# Side-chain changes at a nanobody interface with linear gramicidin synthase subunit B

The surface covered by the nanobody consisted of a helical stretch, bearing aromatic and charged side chains, flanked by the N-terminal segment and an arginine-containing loop. It belonged to linear gramicidin synthase subunit B from Actinomycetes, of which the sequence used may be a single domain.

Target sequence: MIRGPAWFRRRRLERELTEVWCAVLRRERIGRTDRFADLGGDSIAAVRIVNALADRLGTDLSVRVLLETQTVAGMAERVLAPGDGEAGP

Starting nanobody: QVQLVESGGGLVQAGDSLRLACAASGITGIIDWMGWFRQAPGKEREYIARIDGSDGNTYYADSVKGRYTISRDNAKNTAYLQMNSLKPEDTANYYCAADLVDDRGRMYPGEDYWGQGTQVTVSS

Predicted structure:
Amino acid sequence: MIRGPAWFRRRRLERELTEVWCAVLRRERIGRTDRFADLGGDSIAAVRIVNALADRLGTDLSVRVLLETQTVAGMAERVLAPGDGEAGP
Amino acid sequence: QVQLVESGGGLVQAGDSLRLACAASGITGIIDWMGWFRQAPGKEREYIARIDGSDGNTYYADSVKGRYTISRDNAKNTAYLQMNSLKPEDTANYYCAADLVDDRGRMYPGEDYWGQGTQVTVSS
């Protein structure tokens, strides 16, 4: 659970996302707005990232959210936004 | 290896001022932000202030607004926290924290950096 002011919680979440993305995509560093596809991301990598995030953050994100947002910054926004992180009916 | 070292803490009287410094060494990238947090005994760590590396903008928690000023000397990779009108409730261990990015603004994986803390004690 990330604690602190909103700006700090977002930065910590982006760092957690970056760590998982770097591990799966085999990158030393990525920018918060680098696009998943441009980093060599494919469907297998997307599944691995989402599964690792579910384990790590306790958040149930979908591959669709990753593919729609394409970036660490975009995913972080979806995780922190009310109602976007829950499964639909 | 990146290290943050705080200094300037001590024992002072209510109403006094103190200036804390956080010197960063071993920097291999660009400091994205530097900031100060504090932790009083038995309490959670509390955000105090930050200064952003890109534009130098400063931000403060409501609890210290108007009494504390954060500044930075980019040439020395050092952040300062000027604390005025100190109160007994400001007694805490003060931690510096920072995050780095590379020259393209890319984040390093892992956690941000923290110092060991410097104690500030304000007696009534």

All structures and outcomes described here were predicted computationally, and none was measured. Residues are numbered sequentially along each chain, not by an antibody scheme.

At the start, the binder's CDR1, CDR2 and framework surrounded target W7 and F8, while CDR3 ran past target R15 to the loop at R29 to R32. Each mutant was made from the best design so far, and all mutations were in the binder.

## 1. M107L + D112F

In CDR3, M107 lay against target E14, T18 and R32 and shared a backbone hydrogen bond with I30, while D112 formed a salt bridge with target R12. The mutant's predicted grip on the target was tighter than before, and both mutations were carried forward.

L107 kept all but the E14 contact, F112 settled against target F8, R11, R12 and R15, and P109 reached target C22. A ring lying along arginine side chains may have been worth more than the salt bridge, although neither mutation was tested alone.

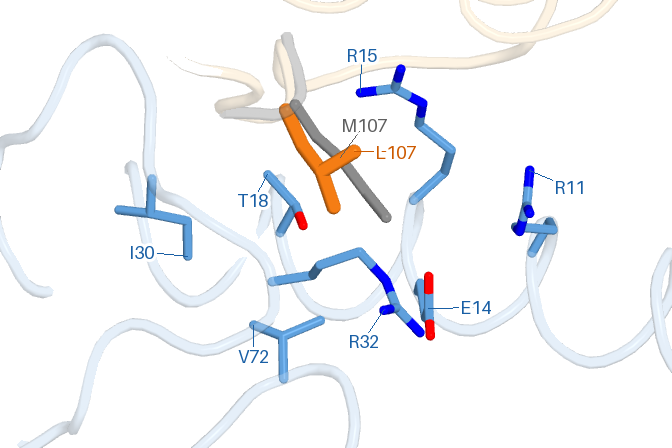
M107L near target E14, T18, I30 and R32, with the old side chain in gray, the new one in orange and target residues in blue. Dashes in these pictures mark polar contacts in a single prediction; the description keeps to bonds found in a majority of the models.

## 2. D32H + D99G + L107A + P109Y

Binder D32 in CDR1 and D99 in CDR3 paired with target R11 and R15, respectively. L107 touched target T18 and R32, and P109 touched target E19 and C22. Set against the best design so far, the mutant was predicted to be a far weaker binder and was discarded.

It could not be placed reliably on the target. The loss of acidic partners for the arginines was one plausible cause.

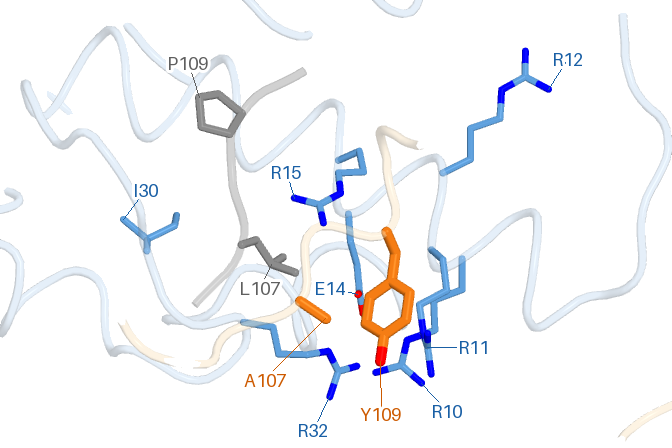
P109Y and L107A laid onto the earlier design's pose, near target E14, R15, I30 and R32.

## 3. R50H + R106S + L107D + Y108F

R50 in CDR2 touched target W7. In CDR3, R106 lay along target R29 to G31, L107 held target T18, I30 and R32, and Y108 contacted target R15 and R29. The model indicated an interface of about equal strength, and the mutations were not kept.

The binder shifted. H50 still touched target W7 and S106 disengaged, while F108 took over target R29 to G31 and D107 hydrogen-bonded to target R32 and T33. This new hold on the loop may have offset the losses.

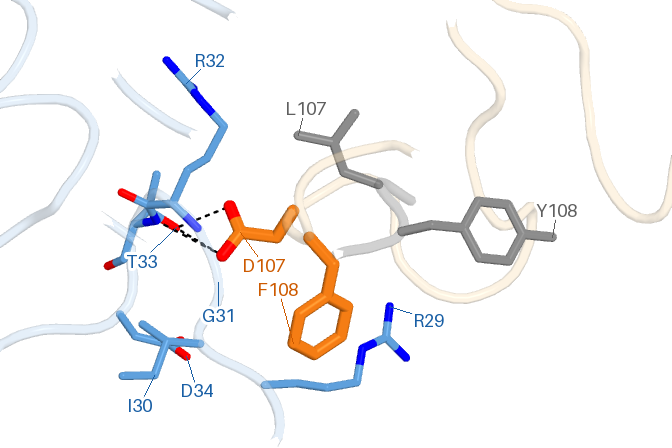
L107D and Y108F beside target R29 to D34, with the old binder laid onto the new pose.

## 4. R50T

Binder R50 rested on target W7, close to the like charge of target R11. The mutant's computed affinity appeared higher than that of the best design so far, and R50T was adopted.

T50 preserved the W7 contact, binder D32 gained a salt bridge with target R32, and framework Y47 moved from target W7 to G4 and F8. Relief of charge repulsion probably contributed, perhaps together with these adjustments.

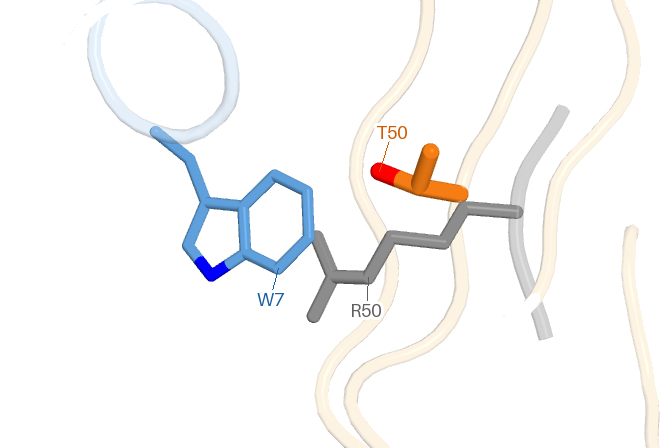
R50T beside target W7.

## 5. W33Y + T50R + E111D + F112E

W33 in CDR1 covered target W7 and F8, T50 touched W7, E111 grazed target R15, and F112 now rested on F8. As for predicted binding, this mutant held the target far more loosely and was dropped.

No dependable pose emerged. Shrinking one aromatic side chain and replacing another with an acid may have removed nonpolar cover from the target's aromatic patch.

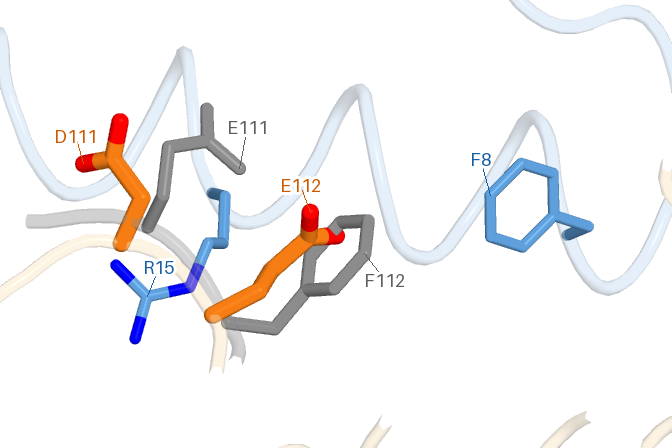
F112E and E111D laid onto the earlier design's pose, near target F8 and R15.

## 6. D32G + Y59I + L107M + G110D

Binder D32 bridged target R11 and R32, and Y59 in CDR2 touched target W7. L107 contacted target R15, T18 and I30, and the G110 backbone hydrogen-bonded to R15. The modelled grip was far looser than before, so the mutant was set aside.

Its position was too uncertain to assign contacts. Since methionine had been accommodated at 107 initially, the other mutations seemed likelier causes.

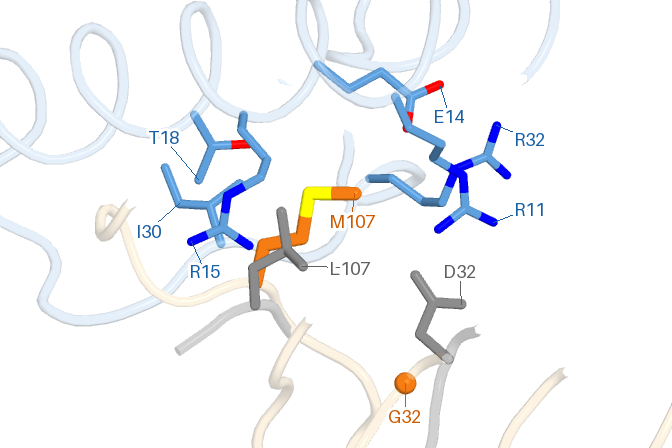
L107M and D32G with target R11, R15, T18 and R32.

## 7. E111D

E111 in CDR3 made only glancing contact with target R15. Set against the best design so far, the mutant was a roughly equivalent binder in the prediction and was not retained.

D111 was just as marginal, suggesting that the length of this acid mattered little here.

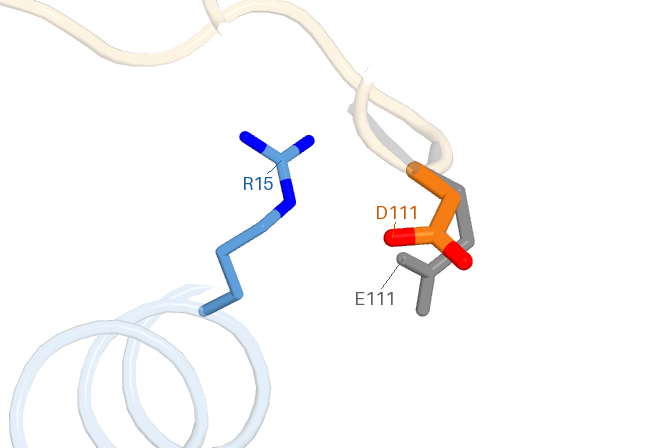
E111D beside target R15.

## 8. L100V

L100 in CDR3 had no persistent contact with the target. According to the model, the mutation left the interface about as strong as before, and leucine stayed.

V100 was likewise unengaged, which probably explains why a smaller aliphatic side chain was tolerated.

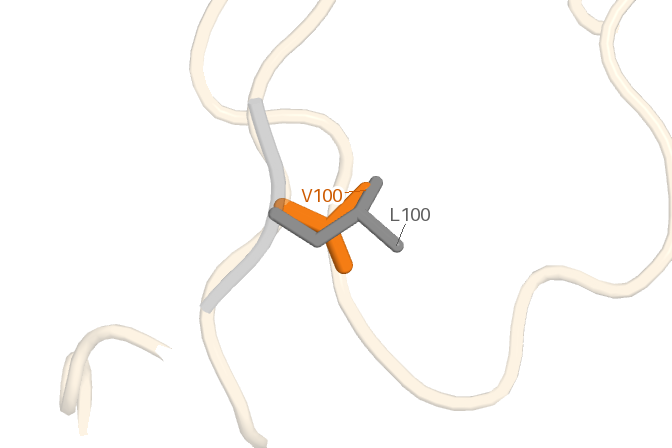
L100V, with no target residue near enough to be drawn.

## 9. D52E + R106W + Y108N

D52 in CDR2 hydrogen-bonded to target W7 and paired with target R11. R106 lined target R29 to G31, and Y108 touched target R29 and bonded to R15 through its backbone. Predicted affinity appeared far lower than that of the best design so far, and the mutant was rejected.

E52 lost the salt bridge and N108 the R29 contact. W106 turned toward target E14, R15 and T18, while L107 lost R15 and T18. The bulky indole may have displaced its neighbour, although its effect was not isolated.

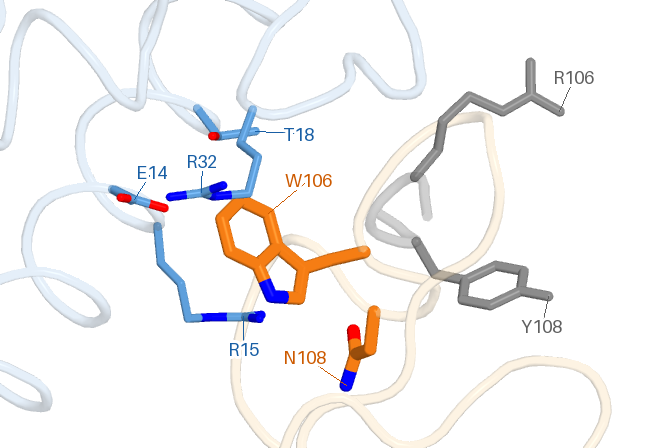
R106W and Y108N near target E14, R15, T18 and R32, with the old binder laid onto the new pose.

## 10. Y59F + R106E + G110P

Y59 touched target W7, R106 followed target R29 to G31, and the G110 backbone bonded to target R15. With these mutations, the binder was expected to hold far more loosely, and none was kept.

No trustworthy pose was available to explain this. Proline may have forbidden a CDR3 conformation open to glycine, or E106 may have been repelled by target D34.

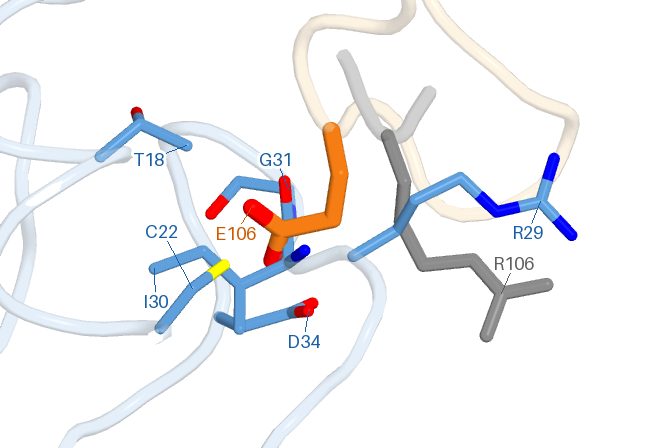
R106E laid onto the earlier design's pose, near target R29, I30, G31 and D34.

## 11. T50V + D52W + R106M + E111D

T50 and D52 adjoined target W7, with D52 also pairing with target R11. R106 lay on the target loop, and E111 brushed target R15. The predicted grip was looser than before, and the mutant was abandoned.

V50 and M106 kept their predecessors' packing, and D111 paired with target R12. W52 touched target W7, R11 and P89 but could not form a salt bridge, and binder D32 lost target R32. These electrostatic losses possibly outweighed the gains.

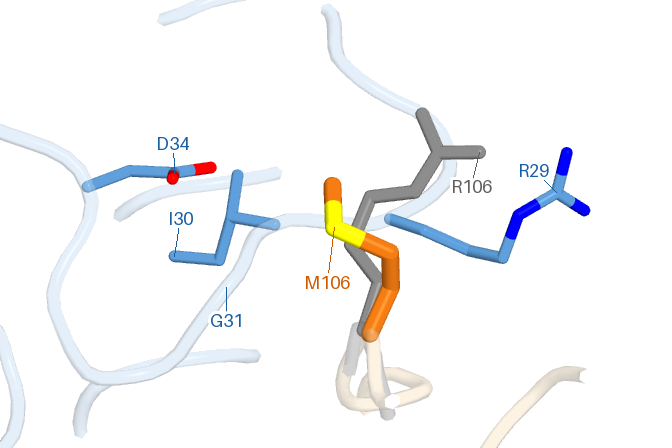
R106M beside target R29, I30, G31 and D34.

## 12. T50R + R104E + Y108S + E111D

T50 touched target W7, and R104 in CDR3 had no lasting contact. Y108 contacted target R15 and R29, while E111 scarcely reached R15. Set against the best design so far, the mutant was a stronger predicted binder, and all four mutations were carried forward.

D111 paired with target R12, S108 kept the backbone bond to R15, and P109 met target E19 and C22. The restored R50 touched W7, apparently without its earlier closeness to R11. E104 remained unengaged but may have suited the arginine-rich surface at a distance. As E111D alone had been neutral, the gain seemed to require at least one other mutation.

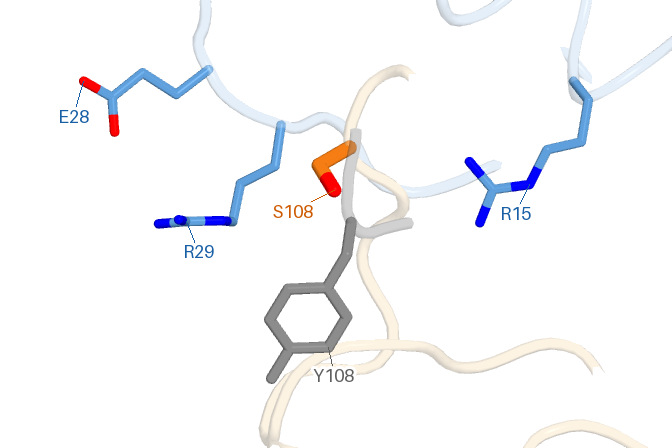
Y108S near target R15, E28 and R29.

## 13. F112A

Binder F112 was nested among target F8, R11, R12 and R15. The model indicated that the mutation greatly weakened the interface, so phenylalanine was retained.

A112 reached only F8. The binder shifted, losing the backbone bonds from L107 to target I30 and from S108 to target R15. This isolated change suggested that the ring both covered the helix and held CDR3 in register.

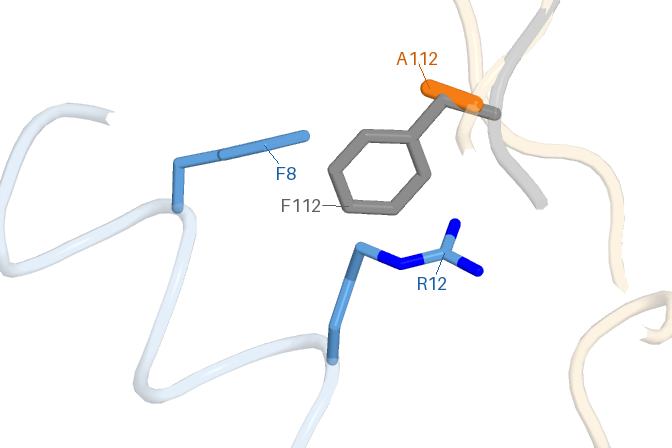
F112A near target F8 and R12, with the old binder laid onto the new pose.

## 14. S108N + G110N + D111Y

The S108 and G110 backbones bonded to target R15, and D111 paired with target R12. Computed affinity appeared far lower than that of the best design so far, and the mutant was discarded.

N108 kept its bond and touched target R29, but N110 disengaged, Y111 only skimmed R15, and F112 lost target R11 and R15. Replacing the flexible glycine may have distorted this part of CDR3, though the tyrosine could also have been responsible.

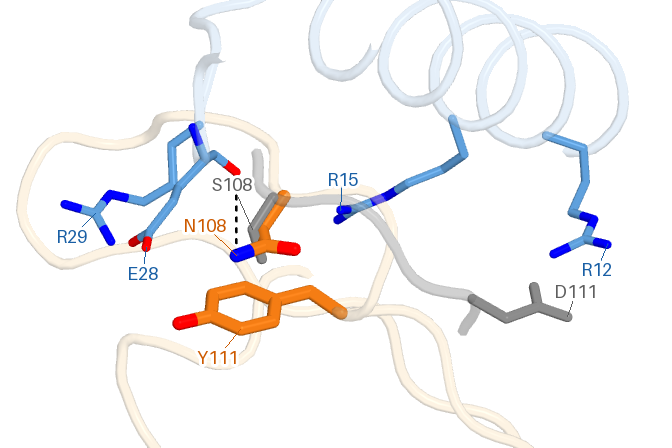
S108N and D111Y near target R12, R15, E28 and R29.

## 15. L100I + R106K + D111M

L100 now grazed target R15, R106 lay along target R29 to G31 near the positive charge of R29, and D111 paired with target R12. In this case the binder was predicted to hold more tightly, and all three mutations were adopted.

I100 made a backbone hydrogen bond to target R15. K106 kept the loop contacts and exchanged the like-charge approach for a salt bridge with target D34. M111 gave up its predecessor's salt bridge to lie against target R15 and E16. Better charge matching and fuller enclosure of R15 were plausible but inseparable contributions.

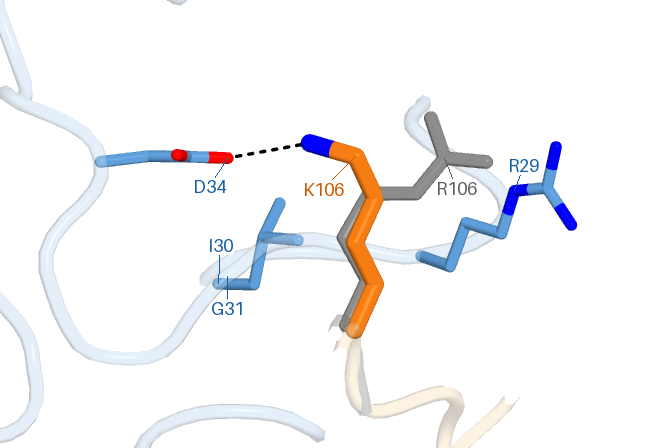
R106K beside target R29, I30, G31 and D34.

## 16. K106R + L107Y + S108Y

K106 paired with target D34, L107 contacted target R15, T18 and I30, and S108 bonded to R15. The predicted grip was about as tight as before, and the mutations were not taken up.

Y107 added target E14 and R32, and Y108 added target R29. However, R106 lost the D34 bridge and again approached R29, while I100 lost its bond to R15. Gains and losses apparently cancelled.

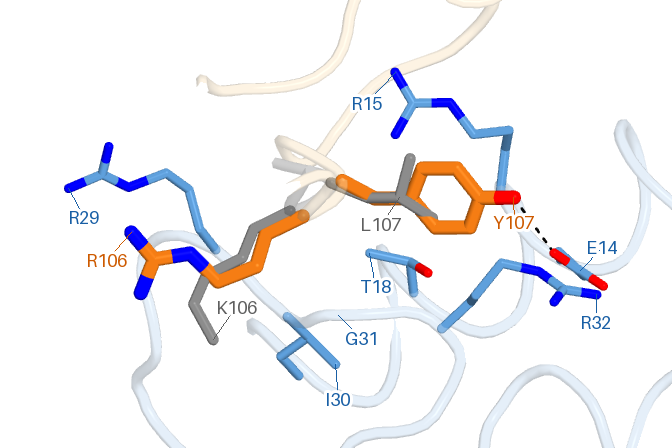
L107Y and K106R near target E14, R15, T18 and R29 to R32.

## The resulting design

Mutant 15 was the best overall and was predicted to bind far better than the starting nanobody, from which it differed by L100I + R104E + R106K + M107L + Y108S + E111M + D112F.

Final sequence: QVQLVESGGGLVQAGDSLRLACAASGITGIIDWMGWFRQAPGKEREYIARIDGSDGNTYYADSVKGRYTISRDNAKNTAYLQMNSLKPEDTANYYCAADIVDDEGKLSPGMFYWGQGTQVTVSS

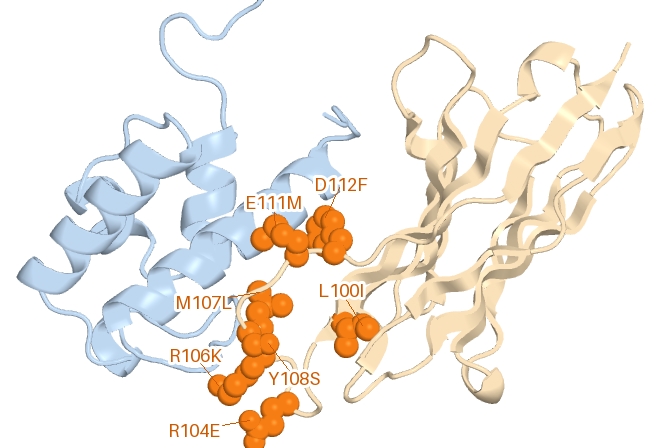
The whole final complex, with the target in pale blue, the binder in pale orange and side chains that differ from the start as orange spheres.

The predictions most clearly favoured a large aromatic side chain at binder position 112, where phenylalanine spanned target F8 and the adjacent arginines. Binder W33, F37, Y47 and W114 completed the aromatic cover of target W7 and F8, while the acids D32, D99 and D102 met target R11, R15 and R29, respectively. In CDR3, the favoured combination placed lysine at 106 toward target D34, leucine at 107 with its backbone bonded to target I30, and nonpolar residues at 100, 109 and 111 along the helix. Positions 50, 107 and 108 accepted varied side chains in suitable combinations.

The predictions argued directly against truncating F112. Less certainly, because the mutations came in groups, they also disfavoured replacing binder G110, D32 or D52, since every mutant that did so was expected to bind more weakly.